User: Which surface does this antibody Fv cover on Cox17, the cytochrome c oxidase copper chaperone from leotiomyceta?

Target: MSWLFGSSSDKAAPAPAEPQTKPAQTDKPKPCCVCKDEKTARDDCMLFSKSDDPAKECQSMIDQYKTCMAGFGFKV

Starting Fv: VH: QITLKESGPTLVKPTQTLTLTCTVSGFSLEKYYLHWIRQPPGKALEWLGVIGILDDADYNAAFMSRLTITKDNSKNQVVLTMNNMDPVDTATYYCARESGSGSRFTYWGQGTLVTVSS VL: DIQMTQSPSSLSASVGDRVTITCKASQDIYNHLAWYQQKPGKAPKLLIYDATSLQTGVPDRFSGSGYGTDFTFTISSLQPEDIATYFCQQAGRIRMTFGQGTKLEIK

The two are predicted to dock like this:
């Protein structure tokens, strides 16, 4: 039962962009005020989508924002 | 059939906190943003804010110090909370959904008039 | 935030007249502009989206034009049921804004 079978077998593709998880507790950042570029990209995708299912079309932008927010300790 | 309905008190005293609930059906709050808009009697529409699909909110700068929008996806409810009400906040309050493609409000609730008076 | 300047604030016209309302954005919003009709005691009704596209079920006497910052809403031949207040709305940003409205009356 070794380490070998569980280690690096899997993912060439990166996980969603690694958020910076460093600020564990510096100042209490507000959700409104972090990840602004990621939020703008998601909102623009959702707002200007021509799809019948914008959330599906914009899933990569939604995931990118979600990952960034998790790095600041916000669960979304 | 997509429906939205605002509910809550119709009379609030100055300084009190207003809480309004928008109950939706026919779509998922996990897939669509929901907006709050108000209209003082005889005056223009004022956009108040939006809650996104990740429970994240964005606000009109004029209101953001006293406005909170939250939601519960499992209850199909979006809640507006506005602190420190003043008679100038007397208005009909609407919730509205964006269309699935684009930047327009296709679906509106009927609105609820909230009067702020001593 | 983007300011929307709508003019005129009120307008009187006769049945059959061509009516024109304008809306100007303080910043470029491309084609991301909507027009709404509102009758007393009712929620606004979407007429035009993306500056020029007619919402389903809206009569084709209603039209919109413009791009960037200058937008125009037109009723080609005014009907009695068109008495209402009309609003433009920008949605080029998530923080949306409305024009001040135009109250349309029949002479």
């Amino acid at each position: 039962m070794s380490w070998l079978f569980g280690s690096s077998s899997d993912k060439a593709a990166p996980a969603p962009a690694e958020p910076q998880t460093k600020p564990a507790q510096t100042d209490k950042p507000k959700p409104c005020c972090v990840c602004k570029d990621e939020k703008t990209a998601r909102d623009d995708c959702m707002l200007f989508s021509k799809s019948d299912d914008p959330a599906k079309e914009c899933q990569s932008m939604i995931d990118q924002y979600k990952t960034c927010m998790a790095g600041f300790g916000f669960k979304v | 059939q997509i429906t939205l309905k605002e509910s809550g008190p119709t009379l609030v005293k100055p300084t009190q906190t207003l809480t309004l609930t928008c109950t939706v059906s026919g779509f998922s709050l996990e897939k669509y943003y929901l907006h709050w808009i108000r209209q003082p009697p005889g005056k223009a529409l004022e956009w108040l804010g939006v809650i996104g699909i990740l429970d994240d909110a964005d606000y009109n700068a004029a209101f953001m110090s006293r406005l909170t929008i939250t939601k519960d996806n499992s209850k199909n409810q979006v809640v507006l909370t506005m602190n420190n009400m003043d008679p100038v906040d007397t208005a009909t309050y609407y919730c509205a959904r964006e269309s699935g493609s684009g930047s327009r409000f296709t679906y509106w609730g009927q609105g609820t008039l909230v009067t702020v008076s001593s | 935030d983007i300011q929307m300047t709508q003019s005129p604030s009120s307008l009187s016209a006769s049945v059959g007249d061509r009516v024109t309302i304008t809306c100007k954005a303080s910043q470029d919003i491309y084609n991301h502009l909507a027009w709404y009709q509102q009758k007393p005691g009712k929620a606004p009704k979407l007429l035009i989206y993306d500056a020029t596209s007619l919402q389903t079920g809206v009569p084709d006497r209603f039209s919109g034009s413009g791009y960037g910052t200058d937008f125009t809403f037109t009723i080609s031949s005014l009907q009695p049921e068109d008495i209402a207040t009309y609003f433009c709305q920008q949605a080029g940003r998530i923080r949306m804004t409305f024009g001040q409205g135009t109250k349309l009356e029949i002479k």

Advisor: It covers a helical face mixing charged and hydrophobic side chains, plus an adjoining loop. All structures and outcomes here are predicted, not measured. Numbering is sequential along each chain; binder residues carry VH or VL, and the rest are the target's. Each variant builds on the incumbent, the best design so far.

User: VH Gly100 grazes Ser51 and Pro54, and VL Ile94 rests against Asp43. Do VH G100F and VL I94K leave the target bound more firmly?

Advisor: No, less firmly, by prediction. VH Phe100 meets Met46 and Pro54. VL Lys94 pairs with Asp43 but approaches Lys39 and Arg42, which may repel it.

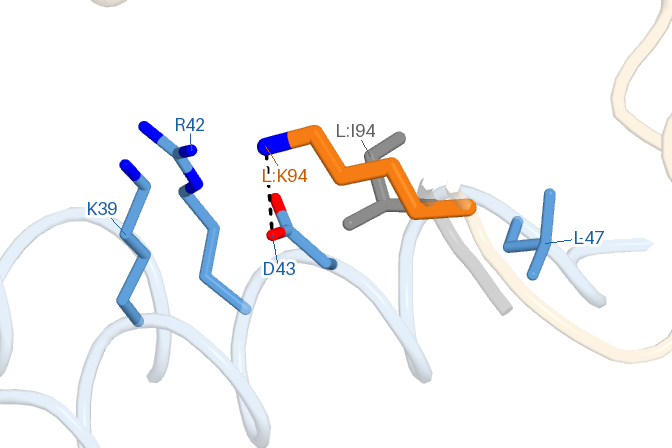
VL I94K near Lys39, Arg42 and Asp43, with the old side chain gray, the new orange and target residues blue. In every panel, a dashed line is a polar contact in that particular model; the text follows the consensus of the predictions, so the two can differ.

User: VH Asp56 salt-bridges Arg42, and VH Glu98 brushes Leu47. Suppose VH D56E and E98R were present. Would the binder be poorer?

Advisor: Yes, it is predicted to be poorer. VH Glu56 keeps the bridge and VH Arg98 lies against Leu47, but VL Asp50 loses its bridge to Lys50, a possible cause.

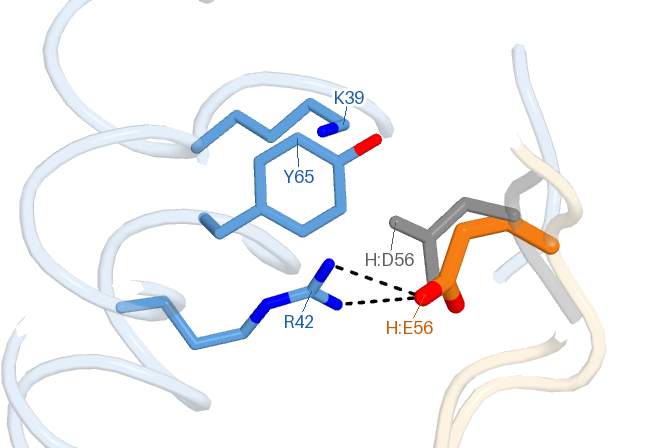
VH D56E beside Lys39, Arg42 and Tyr65.

User: VH Tyr33 hydrogen-bonds to Arg42 and Asp43 and leans on Met46. True or false: VH Y33G would outperform the incumbent.

Advisor: False, it is expected to underperform badly. Glycine makes no lasting contact, the pose shifts, and neighbours lose contacts with Asp53, Ile62 and Tyr65. The tyrosine appears to be an anchor.

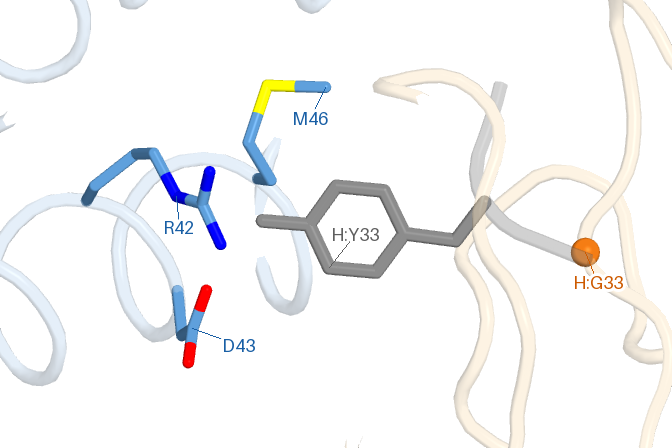
VH Y33G beside Arg42, Asp43 and Met46.

User: VH Ser101 touches Lys50. What does VH S101D, with VH Y33R and G100N at those earlier sites, do to the complex?

Advisor: It weakens it greatly in the prediction. No reliable pose emerges, though losing the tyrosine is a plausible cause.

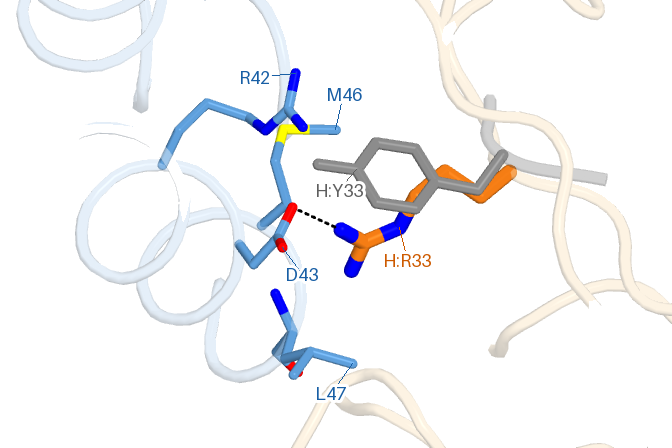
VH Y33R with Arg42, Asp43, Met46 and Leu47.

User: Does a variant with VH S101T and VL I94E, changing contacts with Lys50 and Asp43 respectively, bind less well?

Advisor: Yes, far less well as modelled, with no trustworthy pose. Glutamate might repel Asp43, but neither edit is isolated.

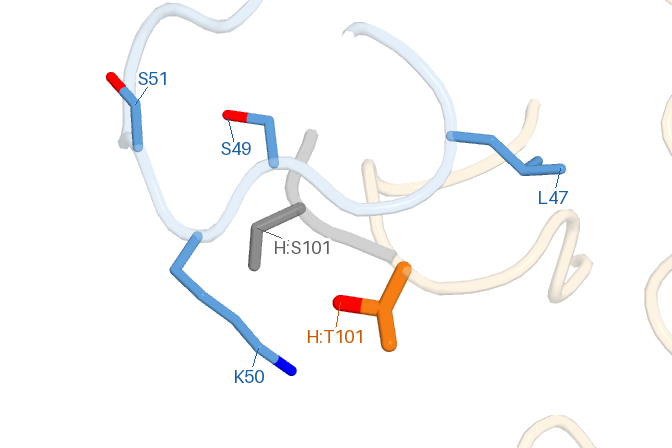
VH S101T, laid onto the incumbent's pose, near Ser49 and Lys50.

User: VH Asp55 has no stable contact, VL Gly92 skims Phe48, and VL Ile94 meets Asp43. Would VH D55G with VL G92Y and I94L hurt binding?

Advisor: No, they are predicted to help, and this becomes the incumbent. VL Tyr92 packs against Phe48, and VL Leu94 stays on Asp43. VH Tyr32 gains contacts with Pro54 and the Asp52 backbone, while VH Leu54 loses Lys66. Aromatic packing may contribute, though the edits share the credit.

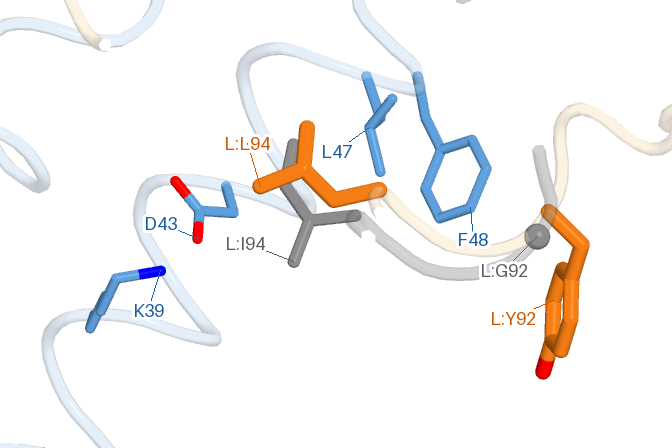
VL I94L and G92Y near Asp43, Leu47 and Phe48.

User: VH Asp56 pairs with Arg42, VH Ala57 lacks a steady partner, and VH Ser103 holds Leu47 by packing and a backbone hydrogen bond. Do VH D56Q, A57I and S103F make binding firmer?

Advisor: No, predicted binding is far weaker. The pose is uncertain, so a lost salt bridge and crowding at Leu47 are only guesses.

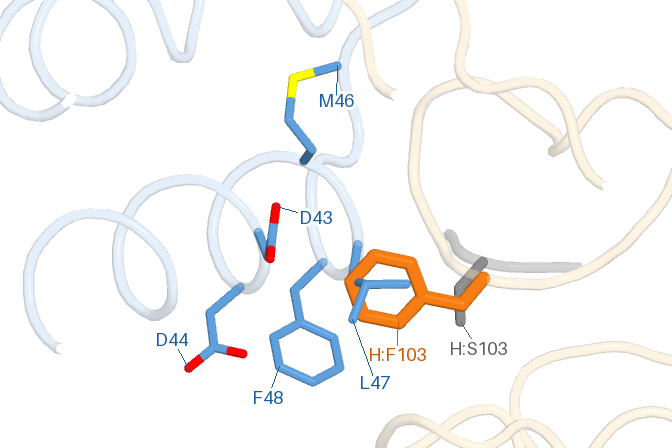
VH S103F, laid onto the incumbent's pose, near Met46, Leu47 and Phe48.

User: VH Gly52 makes no consistent contact. Suppose VH G52S were present. Would the binder be poorer?

Advisor: No, it is computed to be better and becomes the incumbent. The serine hydrogen-bonds to Arg42, probably supplying a polar partner with little bulk. VH Leu54 regains Lys66, while VH Lys31 leaves Ala55.

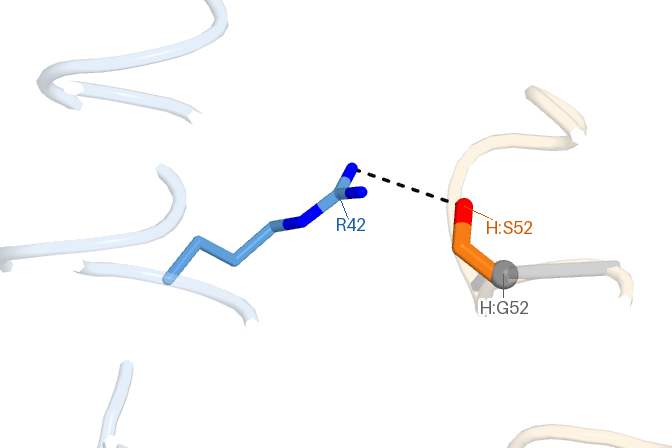
VH G52S beside Arg42, with the old binder laid onto the new pose.

User: VL His32 sits against Phe48. True or false: VL H32R would outperform the incumbent.

Advisor: False, a rough tie is predicted, so histidine stays. Arginine keeps the Phe48 contact, which may matter more than its added hydrogen bond to the Leu47 backbone.

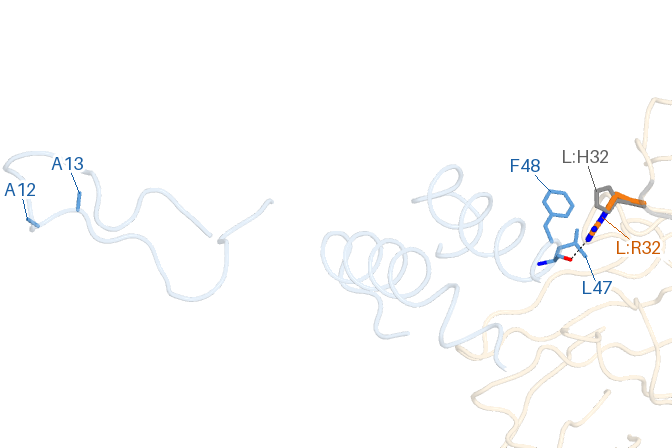
VL H32R near Leu47 and Phe48.

User: VH Ser103 lies against Leu47. What does VH S103L do to the strength of the complex?

Advisor: It is predicted to weaken it. Leucine touches the same residue and gains no other partner, so the extra bulk may fit poorly.

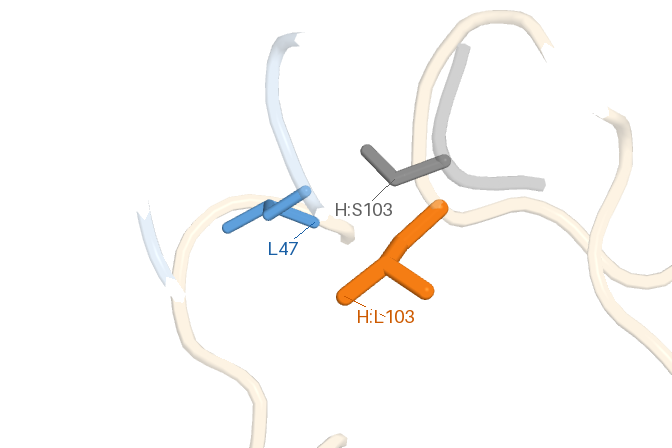
VH S103L beside Leu47.

User: VH Tyr33 bonds to Arg42 and Asp43, and VL His32 meets Phe48. Does the variant with VH Y33W and VL H32Y bind less well?

Advisor: Yes, much less well, by prediction. VL Tyr32 retains Phe48. VH Trp33 covers Asp43, Met46 and Leu47 but makes neither hydrogen bond, suggesting that an aromatic ring alone is insufficient.

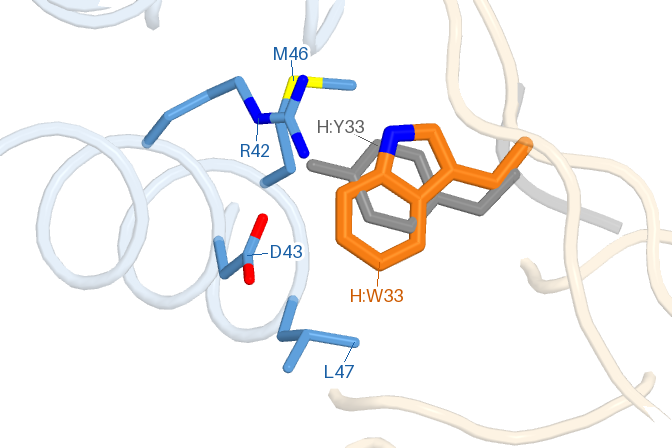
VH Y33W among Arg42, Asp43, Met46 and Leu47.

User: Would VH S103G, removing the serine side chain by Leu47, hurt binding?

Advisor: No real effect is expected, and serine stays. Glycine only skims Leu47, while VH Lys31 regains Ala55. Smallness seems to matter more here than the hydroxyl.

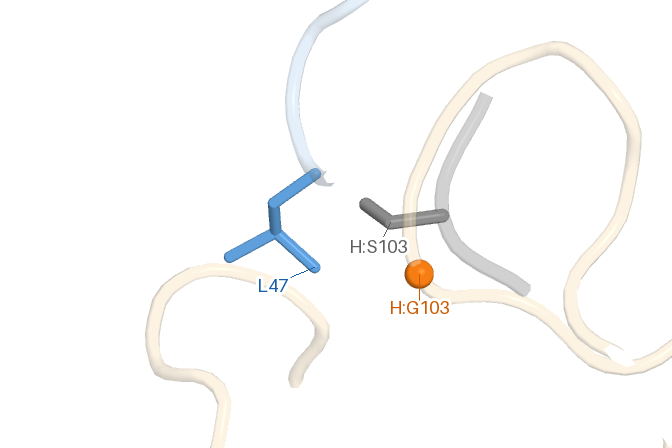
VH S103G beside Leu47.

User: VH Ser52 bonds to Arg42, VL Asn31 has no regular partner, and VL Tyr92 covers Phe48. Do VH S52G with VL N31Y and Y92N hold the target more firmly?

Advisor: No, less firmly as modelled. VL Tyr31 finds no steady contact, VL Asn92 merely brushes Leu47 and Phe48, and the serine's bond disappears. Losing that bond and the aromatic packing could both contribute.

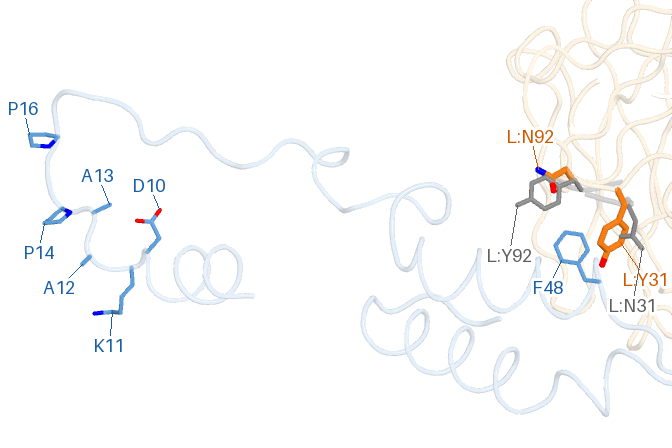
VL Y92N and N31Y with Phe48 and target residues Asp10 through Pro14.

User: VH Lys31 salt-bridges Asp53, while VH Tyr32 and VH Gly100 lightly touch the region around Asp52 and Pro54. Suppose VH K31R, Y32K and G100L were present. Would the binder be poorer?

Advisor: No, predicted binding is similar, so the incumbent stands. VH Arg31 keeps the bridge, VH Lys32 engages Pro54 and the Asp52 backbone, and VH Leu100 grazes the loop. VH Asp56 gains a bridge to Lys39 as VH Ser52 loses its Arg42 bond, perhaps an even trade.

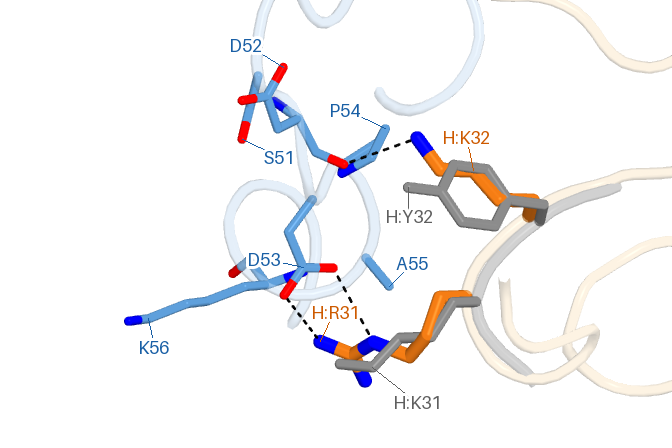
VH K31R and Y32K near Asp52, Asp53, Pro54 and Ala55.

User: VH Ile53 contacts Ile62, and VH Thr106 has no stable contact. True or false: VH I53V with T106L would outperform the incumbent.

Advisor: True, according to the prediction, and both carry forward. VH Val53 keeps Ile62, VH Leu106 still lacks a target partner, and VH Lys31 recovers Ala55. These contacts do not clearly explain the gain.

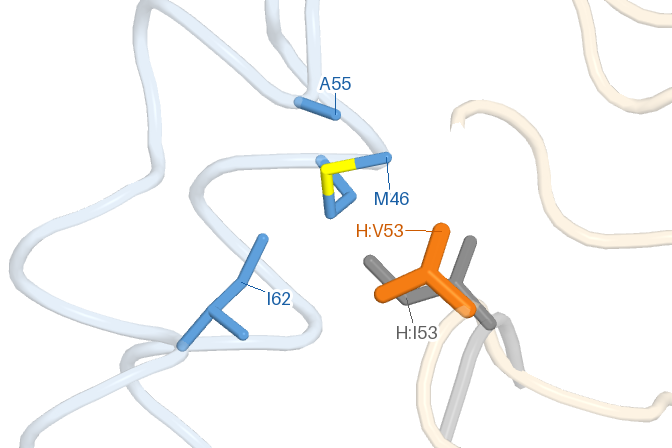
VH I53V near Met46, Ala55 and Ile62.

User: VH Glu30 grazes Ala55, VH Lys31 holds Asp53 and Ala55, and VH Glu98 skims Met46 and Leu47. Does the VH E30T, K31S and E98K variant bind less well?

Advisor: No, about as well in the model, and it is not kept. VH Thr30 still grazes Ala55, VH Ser31 hydrogen-bonds to Asp53, and VH Lys98 rests on Leu47. With a new backbone bond between VH Gly100 and Ser51, these may offset the lost salt bridge.

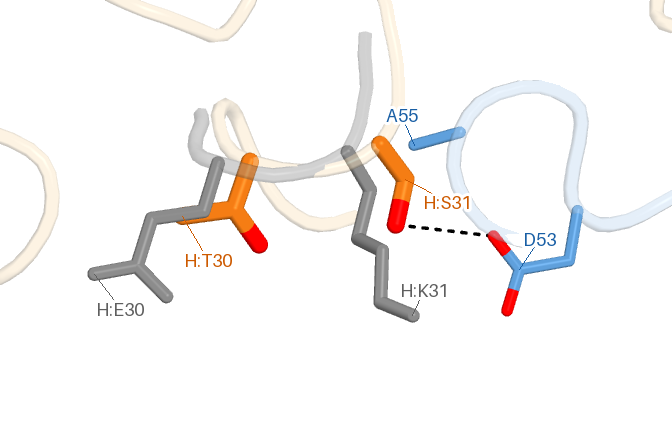
VH K31S and E30T beside Asp53 and Ala55.

User: Would the same VH K31S and E98K, with VL H32Y at the Phe48 contact, hurt binding?

Advisor: No, little effect is predicted, and the incumbent remains. VH Ser31 only brushes Asp53 and its surroundings, the Leu47 and Ser51 gains recur, and VL Tyr32 keeps Phe48. This tolerance suggests that VH Y33W caused the earlier drop when paired with VL H32Y.

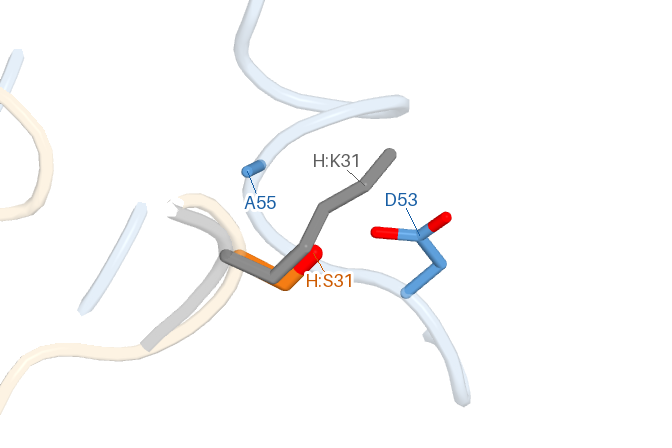
VH K31S beside Asp53 and Ala55.

User: VH Ser52 hydrogen-bonds to Arg42. Does VH S52Q leave the target bound more firmly?

Advisor: No, less firmly, by prediction. Glutamine bonds to both Lys39 and Arg42, so the contacts do not explain the loss; its longer chain may be costly to accommodate.

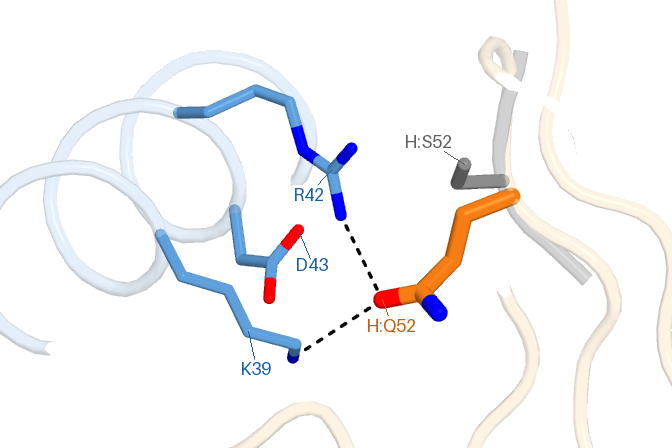
VH S52Q near Lys39, Arg42 and Asp43.

User: Which design is best overall?

Advisor: The one carrying VH G52S, I53V, D55G and T106L with VL G92Y and I94L. It is predicted to bind far better than the start, with a confidently modelled interface.

Its sequence: VH: QITLKESGPTLVKPTQTLTLTCTVSGFSLEKYYLHWIRQPPGKALEWLGVISVLGDADYNAAFMSRLTITKDNSKNQVVLTMNNMDPVDTATYYCARESGSGSRFLYWGQGTLVTVSS VL: DIQMTQSPSSLSASVGDRVTITCKASQDIYNHLAWYQQKPGKAPKLLIYDATSLQTGVPDRFSGSGYGTDFTFTISSLQPEDIATYFCQQAYRLRMTFGQGTKLEIK

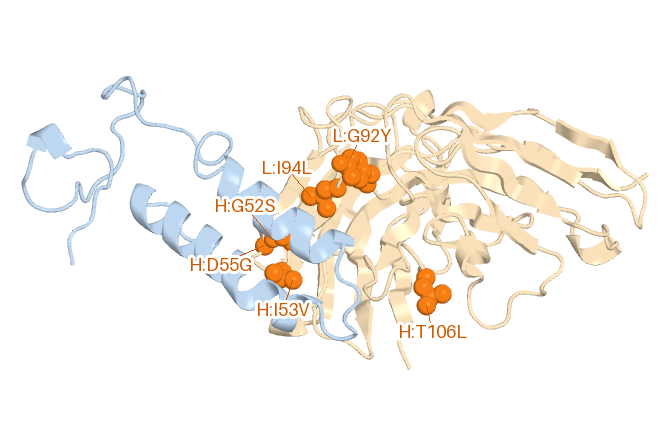
The final complex, with the target pale blue, the binder pale orange and changed side chains as orange spheres.

User: What does this target want from a binder?

Advisor: The predictions favor tyrosine at VH 33, bonding to Arg42 and Asp43 while covering Met46. Around it, they favor a small serine at VH 52 for Arg42, and the best design retains aspartates at VH 56, VH 58 and VL 50 for Arg42, Lys39 and Lys50.

For packing, they favor VH Val53 and VH Leu54 near Ile62, an aromatic VL Tyr92 on Phe48, and an uncharged VL Leu94, although the edits among these improve the design only in combinations. VH 31 and VL 32 appear more tolerant.

They disfavor replacing VH Tyr33, lengthening VH Ser52 to glutamine, adding bulk at VH 103 and, less certainly, placing either charge at VL 94.